The target is the histone-fold domain of Drosophila melanogaster transcription initiation factor TFIID subunit 12: TKPRLTELVREVDTTTQLDEDVEELLLQIIDDFVEDTVKSTSAFAKHRKSNKIEVRDVQLHFERKYNM

The starting design is a 93-residue minibinder: SFPERIVERLVSRFEEVFVEYTGSDSREELLIFKAIGLAGSLFIFEPFPGIVEEIERVLDEVIEELKEEADEETVEEVEREVDSIIRKYRRSN

Structure prediction before any mutation:
Amino acid sequence: TKPRLTELVREVDTTTQLDEDVEELLLQIIDDFVEDTVKSTSAFAKHRKSNKIEVRDVQLHFERKYNM
Amino acid sequence: SFPERIVERLVSRFEEVFVEYTGSDSREELLIFKAIGLAGSLFIFEPFPGIVEEIERVLDEVIEELKEEADEETVEEVEREVDSIIRKYRRSN
């Protein structure tokens, strides 16, 4: 019940799933990165009593989180 | 392409989350955040040269857009910070 054609189809499906798994992982990493950046940056602006995000807010986030 | 899809998602998420967390409709603030955020994301995507290249291309576009929305002093500040991040990225790679 496991002919070569069935095996080939499974290999294609596995390859397709692997591509989807890599893409999904990257999308999750993107989601985490972006949410963390915006959340920290907006909190820094609020600490400055400002309703406007400035370069220094984003810079501070990266310095603290990523030593940039 | 795969790099284009990934970077398009990155940009789209910046836009979505920026509005959600700030409540702001300021194009200038969004573009400042996108430019510096894209530069910072280079470190995340270092293993993916195609994605890195696409980030750099889109980053150039974002900076050109920012020139239409912000005064020269603000643009220069963003360009200095982006350049600083890129130089650090290149030194570690």

The binder's first helix lies along a hydrophobic stripe of the target, formed by Leu26, Ile30, Phe33, Val34 and Val38 and edged by acidic Glu23, Asp31 and Glu35. Its second helix shares this stripe and reaches target Ile53, Val55, Val58 and Phe62, while its fourth meets Val55, Gln59 and Met68. All structures and binding outcomes here are computed, and none has been checked by experiment.

## Variant 1: R5T

Binder Arg5, in helix 1, forms a salt bridge with target Glu23. What does R5T do?

It is predicted to be neutral, so the starting design stays. Threonine only grazes Glu23, suggesting that this bridge is dispensable.

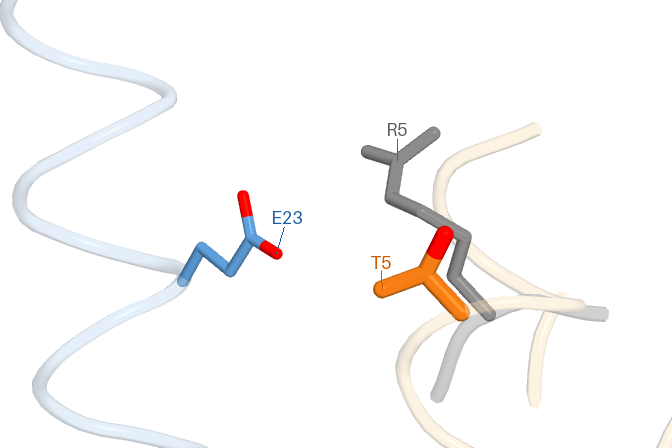
R5T beside target Glu23, with the old side chain gray, the new one orange and the target blue. Throughout, dashed lines are the polar contacts of just the one model drawn; the discussion ignores those that don't recur across predictions.

## Variant 2: L10W+R13I

In helix 1, binder Leu10 touches target Ile30, while Arg13 lies against Ile30 and Val34 and pairs with Asp31 and Glu35. How does L10W+R13I fare?

It is predicted to weaken binding and is dropped. No reliable pose emerges. Tryptophan may crowd the stripe, and isoleucine cannot form salt bridges, so either could be responsible.

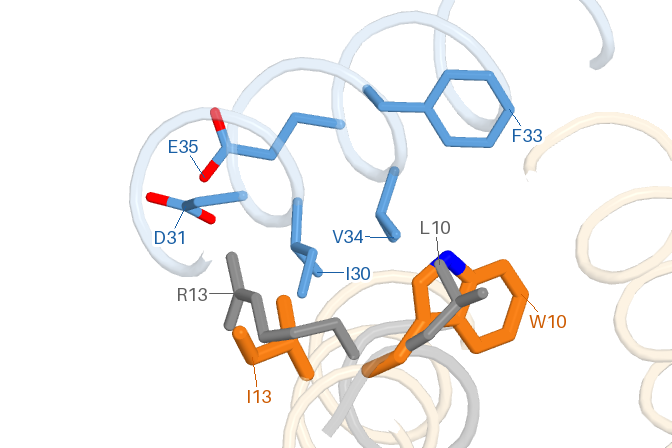
L10W+R13I with target Ile30, Asp31, Phe33, Val34 and Glu35.

## Variant 3: I6Y+F33W

Binder Ile6, in helix 1, contacts target Leu26, and binder Phe33, in helix 2, contacts target Thr37 and Val38. What follows when I6Y+F33W enlarges both?

The variant comes out behind in the prediction and is set aside. Its placement is uncertain, but one or both rings may be too bulky.

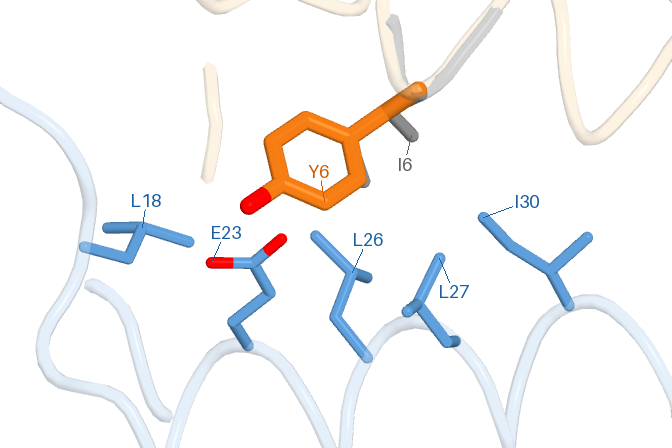
I6Y near target Glu23, Leu26, Leu27 and Ile30, with the old binder overlaid on the new pose.

## Variant 4: F14A+G40V

Binder Phe14, in helix 1, rests on target Phe33 and Val34. Binder Gly40, in helix 2, scarcely reaches target Phe33, Phe62 and Met68. What is the net effect of F14A+G40V?

It is predicted to strengthen binding and becomes the best design so far. Ala14 keeps only Val34, but Val40 packs against all three of its neighbours. Filling that hydrophobic space plausibly outweighs losing the ring.

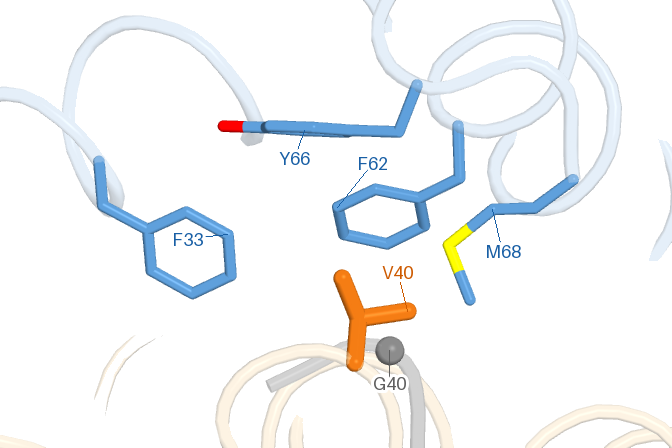
G40V among target Phe33, Phe62, Tyr66 and Met68.

## Variant 5: R9M+I36Y

Binder Arg9, in helix 1, lies on target Leu27 and Ile30. Binder Ile36, in helix 2, meets target Val55, Val58 and Phe62. How does R9M+I36Y compare?

The pair is predicted to be deleterious and is not kept. Without a dependable pose, contacts cannot explain why.

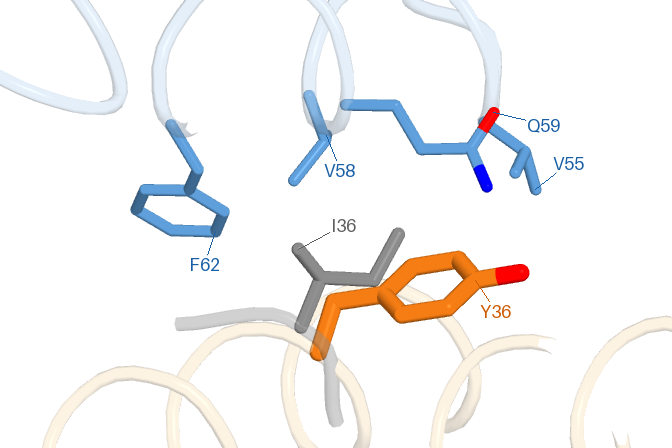
I36Y with target Val55, Val58, Gln59 and Phe62.

## Variant 6: E28Y+I36Y

Binder Glu28, in helix 2, brushes target Lys52, and binder Ile36 still meets Val55, Val58 and Phe62. What about E28Y+I36Y?

This pairing is predicted to be tolerated, without displacing the best design so far. Tyr28 leans on Lys52, while Tyr36 keeps isoleucine's partners and hydrogen-bonds to target Gln59. Tyrosine can apparently fit here, which casts suspicion on R9M, or the combination, in variant 5.

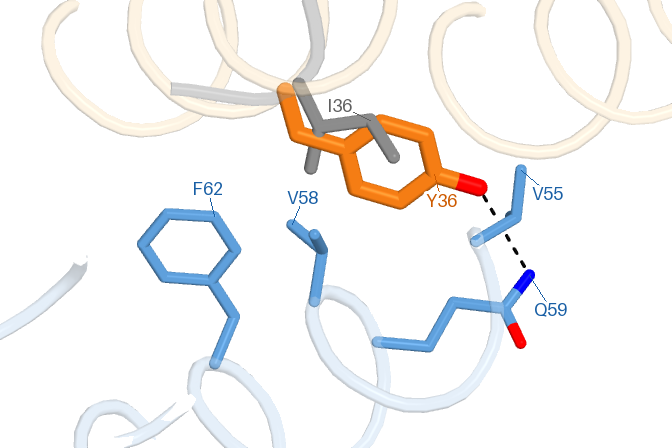
I36Y beside target Val55, Val58, Gln59 and Phe62.

## Variant 7: E29N+G37V

In helix 2, binder Glu29 touches target Lys52 and hydrogen-bonds to the Ile53 backbone, while binder Gly37 hardly reaches target Phe33 and Phe62. Does E29N+G37V shift the balance?

It comes out level in the prediction and is left behind. Asn29 keeps Lys52 but loses the hydrogen bond, and Val37 settles against target Phe33. Loss and gain may cancel.

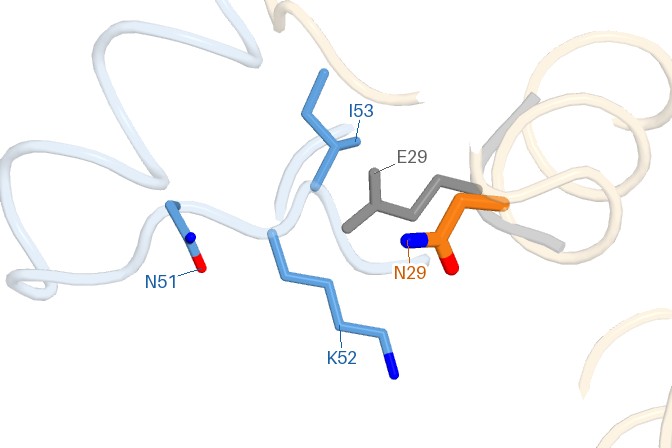
E29N with target Asn51, Lys52 and Ile53.

## Variant 8: R13T+T22S

Binder Arg13 pairs with target Asp31 and Glu35 and touches Val34. Farther along helix 1, Thr22 skims target Ser42 and Ile53. What does R13T+T22S bring?

Predicted binding is about the same, and neither change is kept. Thr13 retains Val34 without the salt bridges, and Ser22 remains marginal. These charge pairs seem to add little, perhaps because water competes for them.

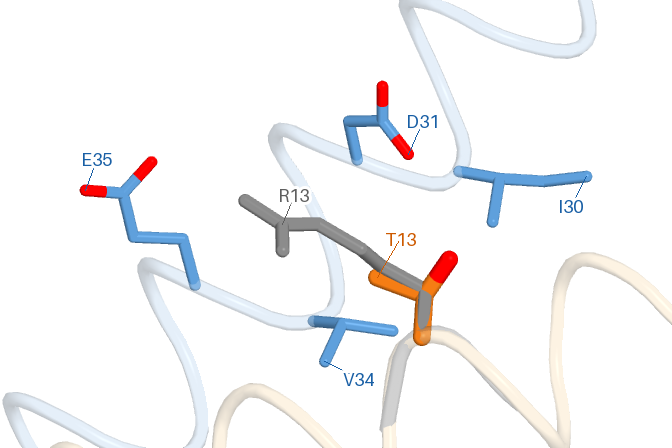
R13T with target Ile30, Asp31, Val34 and Glu35.

## Variant 9: V40Q+E81N

Binder Val40 sits against target Phe33, Phe62 and Met68, and binder Glu81, in helix 4, hydrogen-bonds to target Gln59. Where does V40Q+E81N land?

It is predicted to be neutral and is not adopted. Gln40 covers the same residues, probably using its methylene groups. Asn81 preserves the hydrogen bond and also touches target Val55.

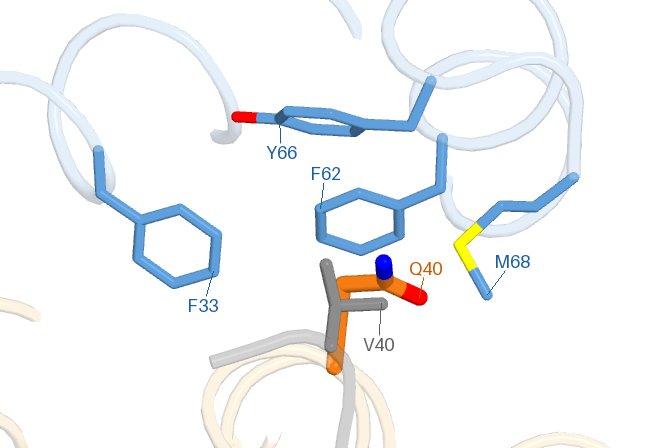
V40Q among target Phe33, Phe62, Tyr66 and Met68.

## Variant 10: R5K+F45V

Binder Arg5 pairs with target Glu23, and binder Phe45, in helix 2, covers target Leu26 and Ile30. How does R5K+F45V do?

The changes are predicted to be tolerated but are not carried forward. Lysine maintains the bridge, while valine nearly loses both partners. Neighbouring binder residues may cover that patch well enough.

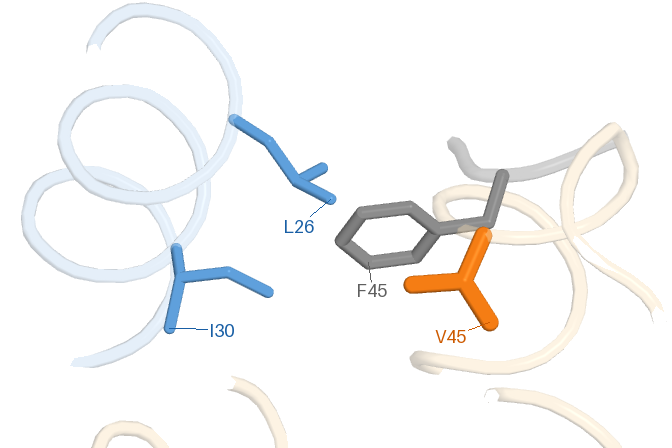
F45V beside target Leu26 and Ile30.

## Variant 11: F2K+I51F

Binder Phe2, in helix 1, contacts target Glu23 and Leu26, and binder Ile51, in helix 3, just grazes Leu26. What happens with F2K+I51F?

The prediction is essentially a tie, so the best design so far stands. Lys2 gives up Leu26 for a salt bridge with Glu23, possibly an even trade. Phe51 makes hardly any contact.

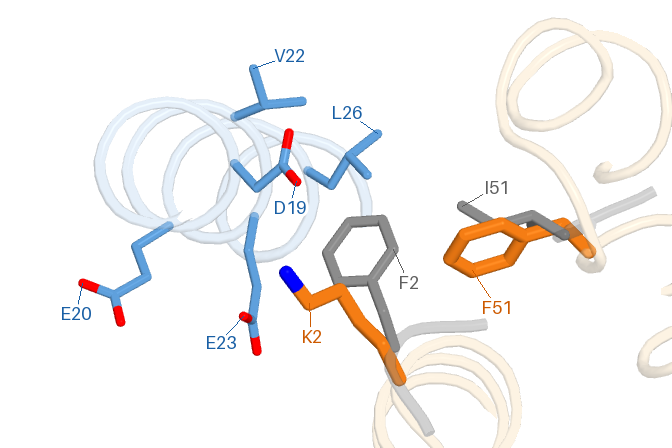
F2K+I51F near target Val22, Glu23 and Leu26.

## Variant 12: E81N+I85M

In helix 4, binder Glu81 hydrogen-bonds to target Gln59, while binder Ile85 has no consistent partner. Does E81N+I85M matter?

It is predicted to be neutral and is not retained. Asn81 touches Gln59 without the hydrogen bond, and Met85 finds no steady contact. That bond appears unnecessary.

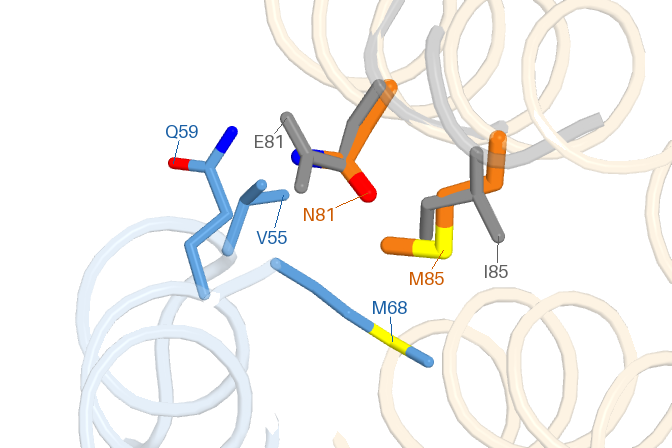
E81N+I85M with target Val55, Gln59 and Met68.

## Variant 13: A14F

Binder Ala14 touches only target Val34. What happens when A14F restores the ring, with binder Val40 still present?

This comes out slightly ahead in the prediction and becomes the best design so far. Phe14 spans target Phe33, Val34, Thr37 and Val38, probably burying more of the stripe. The result also points to G40V as the source of variant 4's gain.

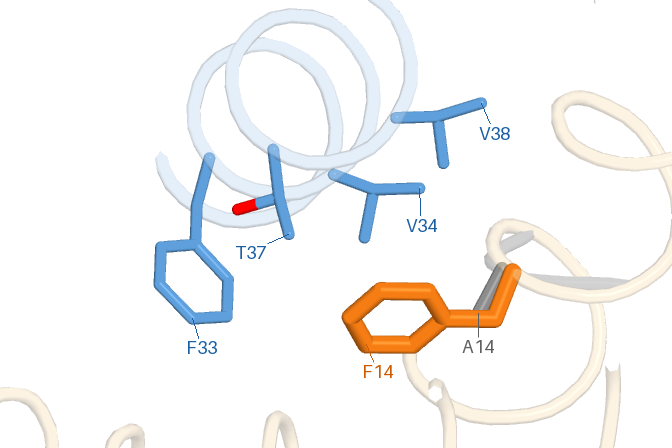
A14F against target Phe33, Val34, Thr37 and Val38.

## Variant 14: V40G+E81A

Binder Val40 contacts target Phe33, Phe62 and Met68, and binder Glu81 hydrogen-bonds to target Gln59. What comes of shrinking both with V40G+E81A?

The pair is predicted to boost binding greatly and is carried forward. Gly40 forms a backbone hydrogen bond to target Tyr66, and binder Phe43 shifts from target Met68 to Tyr66. Ala81 still touches Gln59. Alanine favors helices and may spare the cost of partly burying a charge.

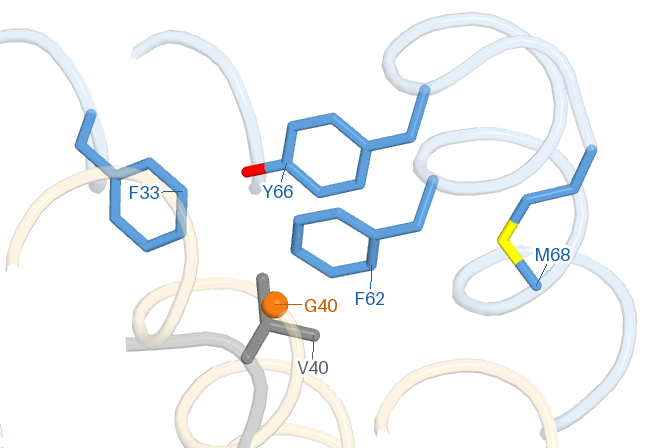
V40G among target Phe33, Phe62, Tyr66 and Met68.

## Variant 15: R9Y+K88A

Binder Arg9 lies on target Leu27 and Ile30 and pairs with Asp31. Binder Lys88, in helix 4, touches target Met68 and hydrogen-bonds to the Asn67 backbone. How does R9Y+K88A fare?

Predicted binding hardly moves, and neither change is adopted. Tyr9 keeps the packing and hydrogen-bonds to Asp31, while Ala88 holds only Met68. Tyrosine seems to reproduce arginine's mix of nonpolar surface and polar tip.

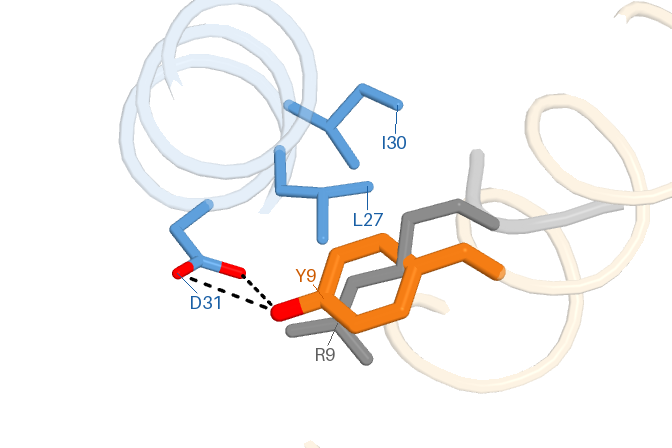
R9Y with target Leu27, Ile30 and Asp31.

## Variant 16: I36Y+F43I

In helix 2, binder Ile36 meets target Val55, Val58 and Phe62, and binder Phe43 rests on target Tyr66. What does I36Y+F43I do?

It is predicted to diminish binding sharply and is discarded. Tyr36 loses Phe62 and lacks the bond to target Gln59 seen in variant 6, while Ile43 touches target Tyr66 and Met68. Tyrosine may fit this background poorly, or the ring at binder position 43 may matter. The two effects cannot be separated.

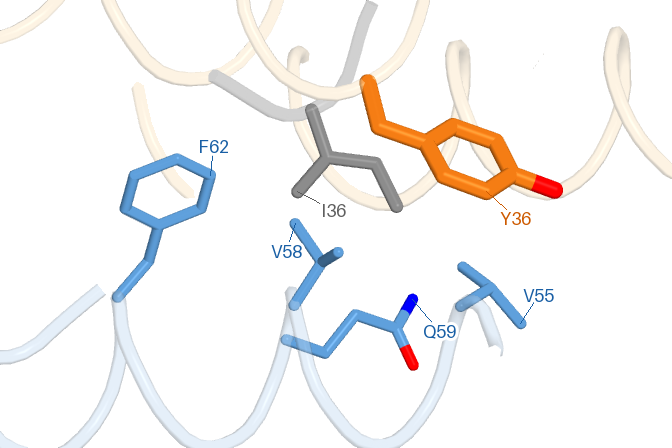
I36Y near target Val55, Val58, Gln59 and Phe62.

## What the target favors

The best design overall is variant 14: SFPERIVERLVSRFEEVFVEYTGSDSREELLIFKAIGLAGSLFIFEPFPGIVEEIERVLDEVIEELKEEADEETVEEVERAVDSIIRKYRRSN

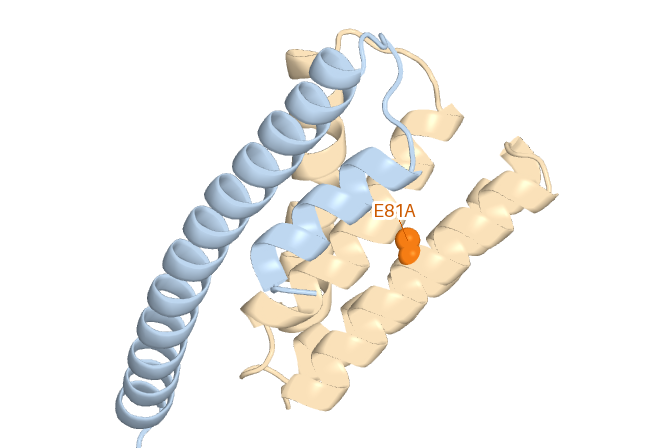
The final complex, with the target pale blue, the binder pale orange and the side chain that differs from the start as orange spheres.

Binder positions 14 and 40 have returned to their starting residues, so E81A alone accounts for the large predicted gain over the start. Whether Val40 would also help alongside Ala81 is untested.

The predictions favor continuous hydrophobic cover. Binder Ile6, Leu10, Phe14, Val17 and Phe33 line the target's stripe, with phenylalanine slightly preferred to alanine at 14. Binder Ile36 suits the patch of target Val55, Val58 and Phe62, and binder Gly40 and Phe43 engage target Tyr66. Beside target Gln59, small, uncharged alanine is favored at binder position 81. Binder position 9 accepts arginine or tyrosine, which both pack and offer a polar group to target Asp31.

Binder positions 2, 5, 28, 29, 45 and 88 appear more permissive, and the salt bridges of Arg5 and Arg13 look optional. The predictions argue against enlarging residues that already pack well, as at binder positions 6, 10 and 33, and urge caution with Met9, Tyr36 and Ile43, although each warning rests on paired changes.